# Editing a minibinder against a BON domain-containing protein

The target is a BON domain-containing protein from a Bacillota bacterium.

Target sequence: MTRGNDKQPETARPGTRTGGTRGYDATTRAVQAALEDDEGMRPYGINVEARGGKVRIWGIVDTLSEKNRAEEIARSIPGVVEVENDITISTDGEISDSGVEFEAREELAAEPGVDLRDVGAYSGGGIVILKGEVETEAEKQAAIRAASKARGVREVVTQLRVKKDKDTKS

Starting binder sequence: GKLSEFTHKGYRIEVFRVGPDHFEGFAYDEKGFLQFSFAVFVEENREFKKEDIEIFKEYLEEYMRLRRAYNRRHGRR

The two are predicted to dock like this:
């Protein structure tokens, strides 16, 4: 009977996974930890691979805002110079273009400083186009962020113009 | 300018042409706050017709239903 050192195998320890997560470089681990620390991102289990400052993220989220948030988190990690965002936005399958457009307009209406008489939202194929004229760059960015929260939006394309900024650049 | 104005389900709806192929409806509540807006696409340069009002009423009712579902998912804003 062989008895060298009769140690129990270490493979049963909690949190240990062979061949995978513990072998990543420091950037991969840092991005993964940041995503898992984010309460909104943790449920999605976003996958991360990093090589030489280029980070790839992928998985499935519910909204464009969440996809953008995951990228923001990855970019915040020291050493990251480029993010390839391959996250897919899951449409829950029963939303029409008019439904997406409604959801985008509801988010715009709820956003402080955004006026639906000045900002139109139009949808096709999960793309929301924002058209109109706004007073400030902050309002433009707020409208983009609001539309990104809407159910069914995969991409926001802005055609918004800022009224007074072009005069100040001359 | 404003192409039409009417009331439905407690909302005052104003209709404008906002491009050669589409009208926009704006629905205001009794306090004068804008509650909904919706687009109706038509043939390029088609004239607004009285019959088109029924389309806007249908859109308002659909958006009222969508608003209730939205509020349930997000809580009252």
């Amino acid at each position: 009977m062989t008895r060298g050192n009769d140690k129990q195998p270490e493979t049963a320890r909690p949190g240990t996974r062979t061949g995978g997560t513990r072998g990543y470089d420091a950037t991969t681990r840092a991005v993964q930890a940041a995503l898992e620390d984010d309460e909104g991102m943790r449920p999605y289990g976003i996958n991360v691979e990093a090589r030489g400052g280029k980070v790839r993220i992928w998985g499935i989220v519910d909204t464009l805002s969440e996809k953008n948030r995951a990228e923001e988190i990855a970019r915040s990690i020291p050493g990251v110079v480029e993010v390839e965002n391959d996250i897919t936005i899951s449409t829950d399958g029963e939303i029409s273009d008019s439904g997406v457009e409604f959801e985008a307009r509801e988010e715009l209406a709820a956003e402080p400083g955004v006026d639906l008489r000045d900002v139109g939202a139009y949808s096709g194929g999960g793309i929301v186009i924002l058209k109109g004229e706004v007073e400030t760059e902050a309002e433009k960015q707020a409208a983009i962020r609001a539309a990104s929260k809407a159910r069914g939006v995969r991409e926001v394309v802005t055609q918004l113009r800022v009224k007074k900024d072009k005069d100040t650049k001359s | 300018g404003k192409l039409s104005e009417f009331t439905h389900k407690g909302y005052r709806i104003e209709v404008f042409r906002v491009g050669p192929d589409h009208f926009e409806g704006f629905a205001y509540d009794e306090k004068g706050f804008l509650q909904f807006s919706f687009a109706v696409f038509v043939e390029e340069n088609r004239e607004f017709k009285k019959e088109d009002i029924e389309i806007f009423k249908e859109y308002l009712e659909e958006y009222m239903r969508l608003r209730r579902a939205y509020n349930r998912r997000h809580g009252r804003r």

All structures and outcomes here are computed predictions about the binding interface, not measurements.

## 1. L66→F and A69→P

Would you keep or drop a variant of the starting binder carrying L66→F and A69→P?

Prediction: Drop it; modelled binding suffers, and the starting design remains the template for further edits. Neither design can be placed reliably on the target, so contacts cannot explain the difference. Both edits lie in the binder's helix, which proline would tend to disrupt, but their effects are not separated.

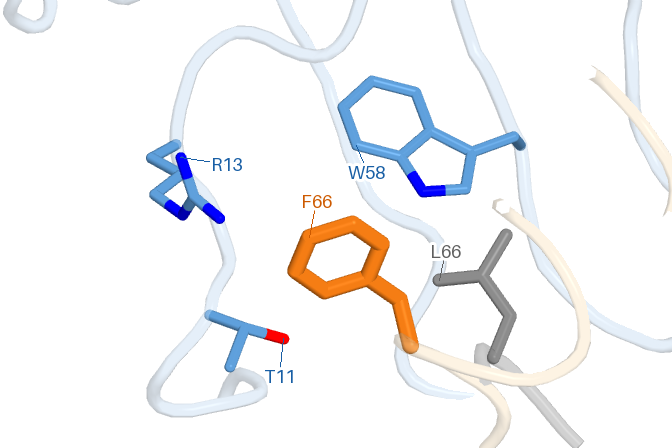
L66→F with the old binder laid onto the new pose, showing the old side chain in gray, the new one in orange and target T11, R13 and W58 in blue. Dashes in these pictures mark polar contacts in a single prediction; a bond that most other predictions lack is treated as absent in the text.

## 2. G19→D

How does G19→D alter the way the binder recognises the target?

Prediction: Recognition improves, and this variant becomes the template. The binder now has a defined position on the target, with D19, on its second strand, forming a salt bridge to target K131. Glycine has no side chain to offer that lysine, so the new charge pair plausibly helps hold the binder in place.

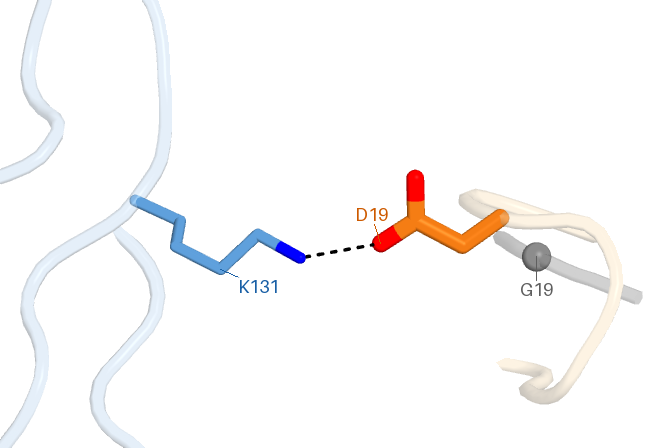
G19→D with target K131.

## 3. F41→Y and Y70→V

If the template acquires F41→Y and Y70→V, which way does binding move?

Prediction: Sharply downward, most likely, so the template stays. In the template, binder F41 on the fourth strand rests against target Y122, while binder Y70 in the helix lies against target E106 and hydrogen-bonds to E107. The variant has no reliable placement. Valine lacks tyrosine's reach and hydroxyl, which may matter, though either edit could be responsible.

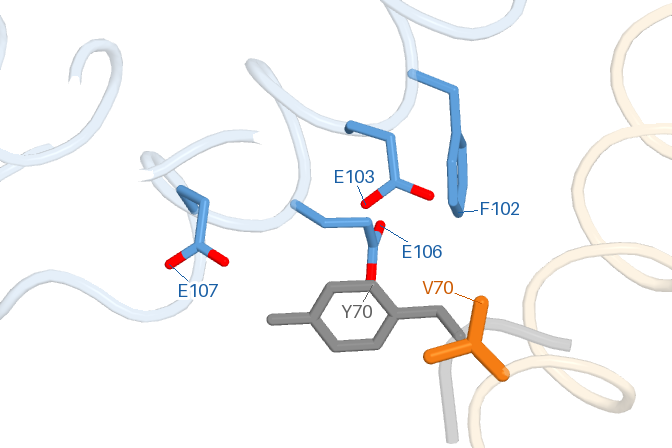
Y70→V, laid onto the earlier design's pose, with target F102, E103, E106 and E107.

## 4. Y28→F and A39→K

Is the variant with Y28→F and A39→K one to keep or to drop?

Prediction: Drop it; computed binding suffers badly. Before the edits, binder Y28 on the third strand only grazes target R117, and binder A39 on the fourth sits against target Y122. Afterwards, the binder's position is uncertain. A long, charged lysine may not fit where alanine's methyl group does, but this pair cannot establish that.

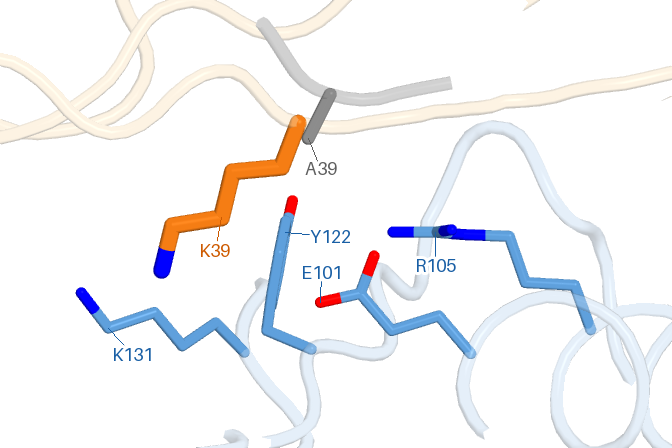
A39→K with target E101, R105, Y122 and K131.

## 5. F26→V and Y70→K

What do F26→V and Y70→K do to recognition of the target?

Prediction: Recognition worsens greatly, and neither edit is kept. In the template, binder F26 on the third strand lies against target R117, and binder Y70 meets target E106 and E107. With both rings gone, no convincing complex emerges. Lysine might seem suited to those glutamates, but any attraction is evidently too little to rescue this pair.

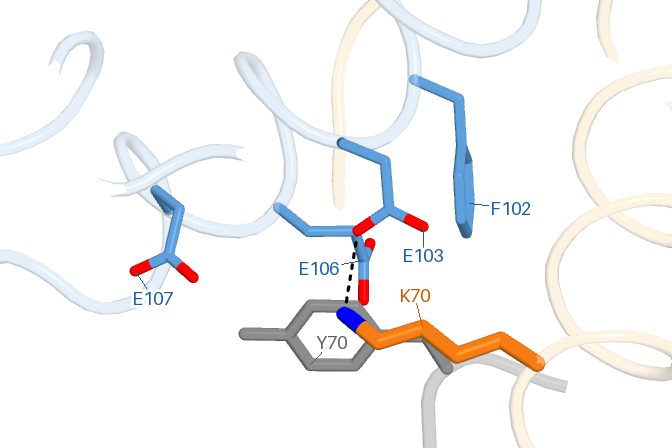
Y70→K with target F102, E103, E106 and E107.

## 6. F38→V and F41→W

Suppose the template takes on F38→V and F41→W: where does binding go?

Prediction: It is expected to fall steeply, so the template stands. On the binder's fourth strand, F38 brushes target R105 and F41 contacts target Y122, whereas the variant finds no dependable position. Tryptophan may be too bulky, or the smaller valine may support the binder's fold less well.

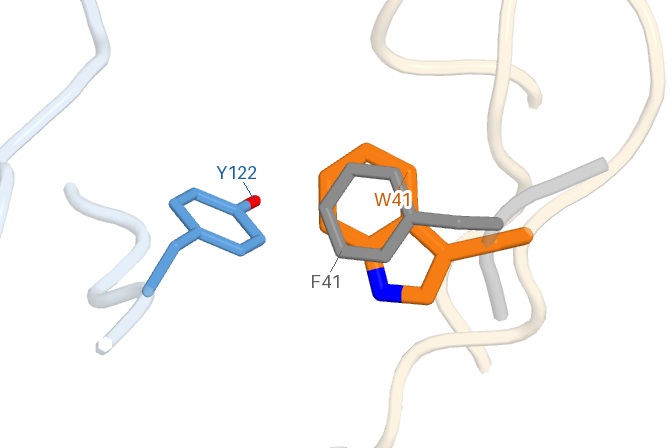
F41→W with target Y122.

## 7. A39→Q

Would you keep the A39→Q variant or drop it?

Prediction: Drop it; modelled binding is far weaker. This edit alone is enough to leave the binder's placement unresolved. Binder A39 sits directly against target Y122, which suggests a close fit with little room for glutamine's longer, polar side chain.

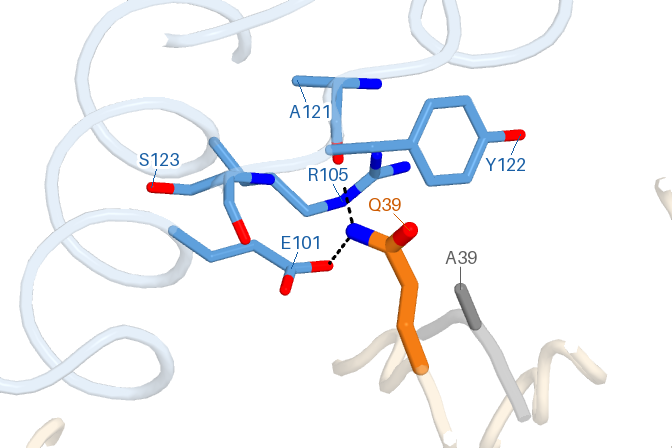
A39→Q with target E101, R105, A121, Y122 and S123.

## 8. S37→E

How does S37→E change the binder's recognition of the target?

Prediction: Recognition becomes much worse, and serine stays. Binder S37, on the fourth strand, hydrogen-bonds to target R105 through both its backbone and its side chain. Glutamate could in principle pair with arginine, yet the variant cannot be placed with confidence. The short serine probably permits a close approach that glutamate obstructs.

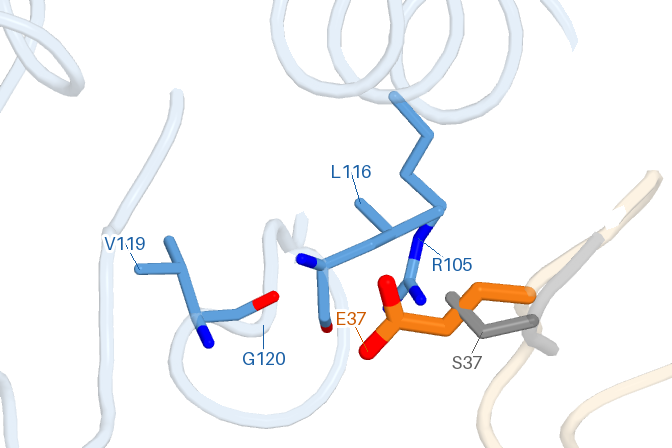
S37→E with target R105, L116, V119 and G120.

## 9. H22→M and F36→E

If H22→M and F36→E enter the template, in which direction does binding shift?

Prediction: Far downward in the model, so both are left behind. Binder H22 on the third strand touches and hydrogen-bonds to target Y122, and binder F36 on the fourth rests on target F102. The variant lacks a trustworthy placement. Putting a charge beside that nonpolar phenylalanine could be costly, though the methionine may also contribute.

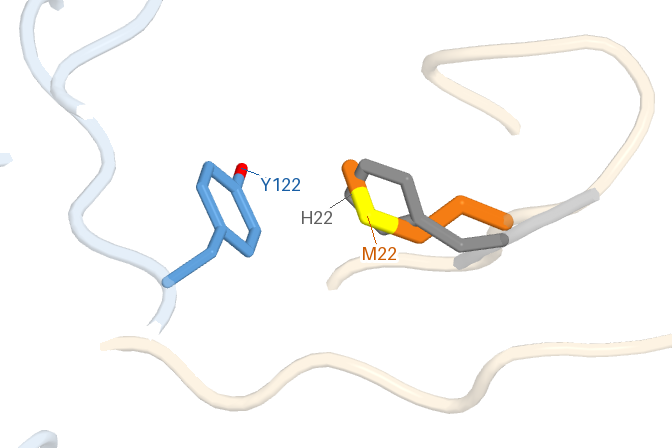
H22→M, laid onto the earlier design's pose, with target Y122.

## 10. H22→I and F41→Y

Would you keep or drop the combination of H22→I and F41→Y?

Prediction: Keep it; computed binding improves greatly, making this the template. Binder I22 gives up histidine's hydrogen bond but still lies against target Y122, a suitable partner for a nonpolar side chain. Where binder F41 meets target Y122, Y41 reaches target E101, touching it and forming a hydrogen bond that phenylalanine's ring cannot make.

F41→Y also appears in variant 3, which fares far worse than its template. Perhaps Y70→V does the damage there, or perhaps Y41 needs I22 nearby; neither edit here earns the credit alone.

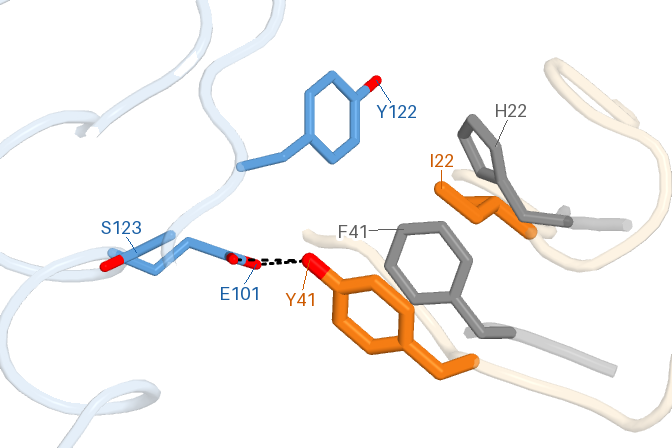
F41→Y and H22→I with target E101, Y122 and S123.

## 11. E24→Q

How does recognition respond to E24→Q?

Prediction: It worsens severely, so the template keeps glutamate. Binder E24, on the third strand, forms a salt bridge with target R105 and both touches and hydrogen-bonds to target Y122. Q24 retains only the hydrogen bond. Because the two side chains are similar in size, the missing negative charge is the likeliest cause.

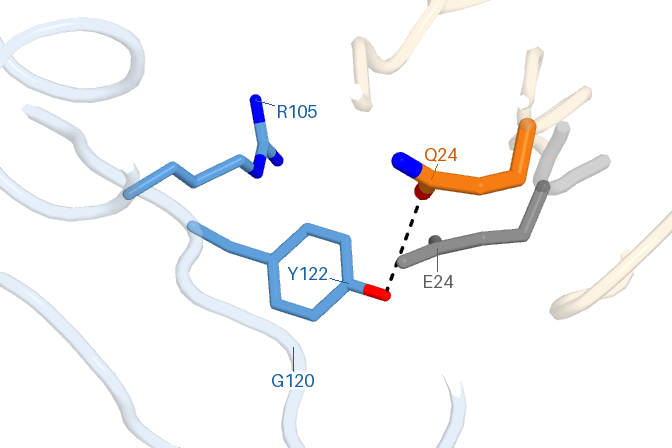
E24→Q with target R105, G120 and Y122.

## 12. L34→F and A39→D

With L34→F and A39→D added to the template, which way would binding move?

Prediction: Steeply downward, by the model's estimate, and neither is carried forward. In the template, binder L34 lies in a loop against target L116 and R117, and binder A39 meets target Y122. The variant has no well-defined position. Trouble with aspartate would fit the results for lysine and glutamine at 39, although L34→F may share the blame.

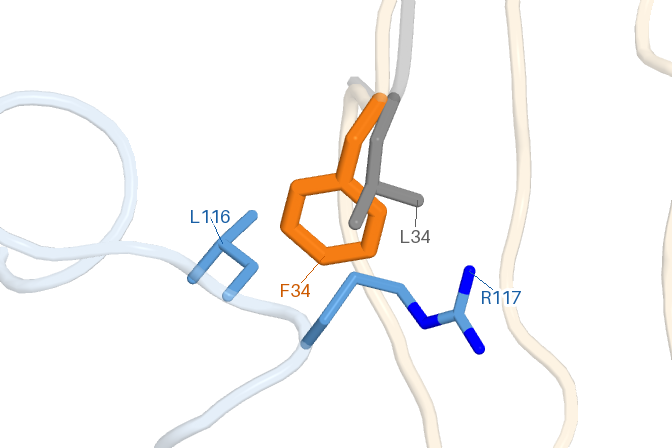
L34→F, laid onto the earlier design's pose, with target L116 and R117.

## 13. D19→W and Y59→K

Should the variant with D19→W and Y59→K be kept or dropped?

Prediction: Keep it; modelled binding improves, and it becomes the template. Binder position 19 loses its salt bridge to target K131, but tryptophan's broad ring lies against both K131 and Y122 and hydrogen-bonds to the latter. In the binder's helix, Y59 has no consistent target contact, whereas K59 hydrogen-bonds to target S98.

Binder E62 also gains a hydrogen bond to target S98, while binder Y70 loses contact with target E103. The gains appear to outweigh the losses, but each edit's share is unknown.

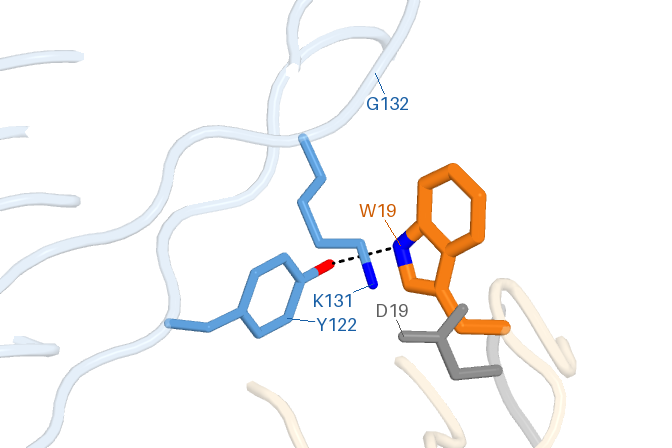
D19→W with target Y122, K131 and G132.

## 14. E24→V and H74→K

How do E24→V and H74→K affect recognition?

Prediction: Recognition worsens, and the template is unchanged. Binder V24 only grazes target Y122, losing glutamate's hydrogen bond to it and the salt bridge to target R105. In the binder's helix, K74 turns histidine's faint contact with target E107 into a salt bridge.

Elsewhere, binder F36 gains contact with target F102, but binder W19 no longer rests on target Y122, binder L34 leaves target L116, and binder S37 loses its backbone hydrogen bond to target R105. As in variant 11, removing the charge at 24 probably hurts, though the new salt bridge may soften the loss.

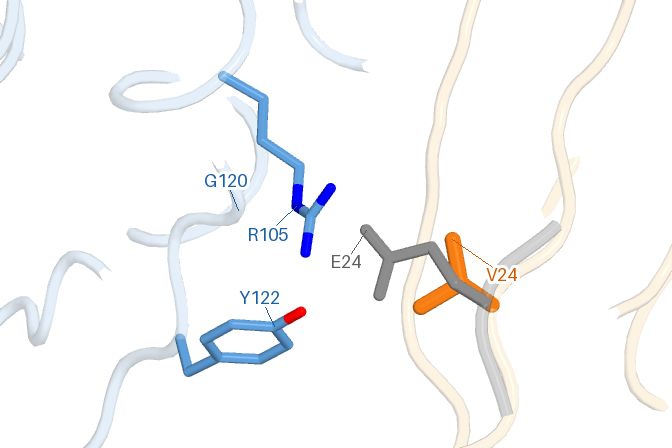
E24→V with target R105, G120 and Y122.

## 15. A39→F

If the template acquires A39→F, where does binding head?

Prediction: It is expected to drop sharply, so alanine stays. Binder F39 keeps alanine's contact with target Y122 and adds G120 and A121. Binder W19, F36 and L66 also gain contacts with target G132, F102 and G99, respectively.

However, binder W19 and E24 both lose their hydrogen bonds to target Y122, and W19 no longer lies against it. The larger ring seems to add contact at the expense of more valuable interactions.

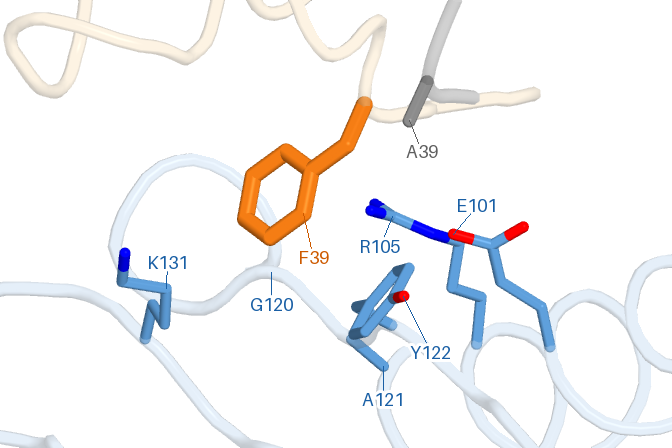
A39→F with target E101, R105, G120, A121, Y122 and K131.

## The resulting design

Variant 13 is the best overall and is predicted to bind far better than the start, with a confidently modelled interface. It carries G19→W (by way of aspartate), H22→I, F41→Y and Y59→K.

Final binder sequence: GKLSEFTHKGYRIEVFRVWPDIFEGFAYDEKGFLQFSFAVYVEENREFKKEDIEIFKEKLEEYMRLRRAYNRRHGRR

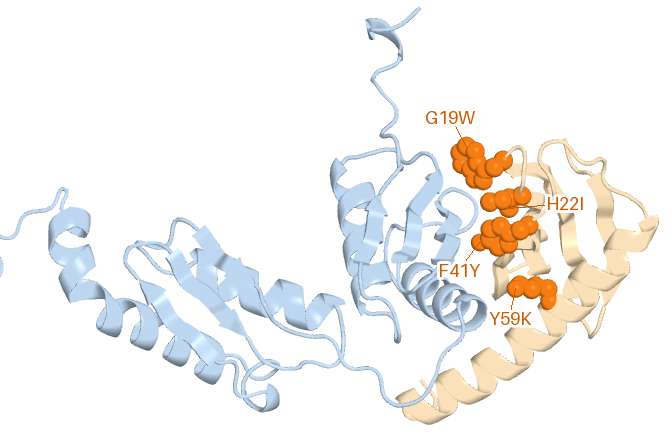
The whole final complex, with the target pale blue, the binder pale orange and side chains that differ from the start as orange spheres.

## What this target wants from a binder

The predictions favor a binder sheet fitted closely around target Y122, with aromatic W19 and Y41, nonpolar I22 and small A39. Binder Y41 also hydrogen-bonds to target E101. Target R105 is best met by a negative charge at binder 24 and a short hydrogen-bonding residue at 37, while nonpolar binder F26 and L34 cover the target loop at L116 and R117.

From the binder's helix, Y63, L66, R67 and Y70 lie against target F102, and K59 and E62 hydrogen-bond to target S98. Binder R67, R73 and R77 pair with target E106, E103 and E107, respectively, although R73 also sits near the like charge of target R151. None of these contacts is tested alone.

The clearest things to avoid come from single edits: enlarging binder A39, neutralising E24 and replacing S37 with glutamate. Paired edits suggest, less firmly, that the predictions also favor keeping the binder's aromatic rings at 26, 36 and 70.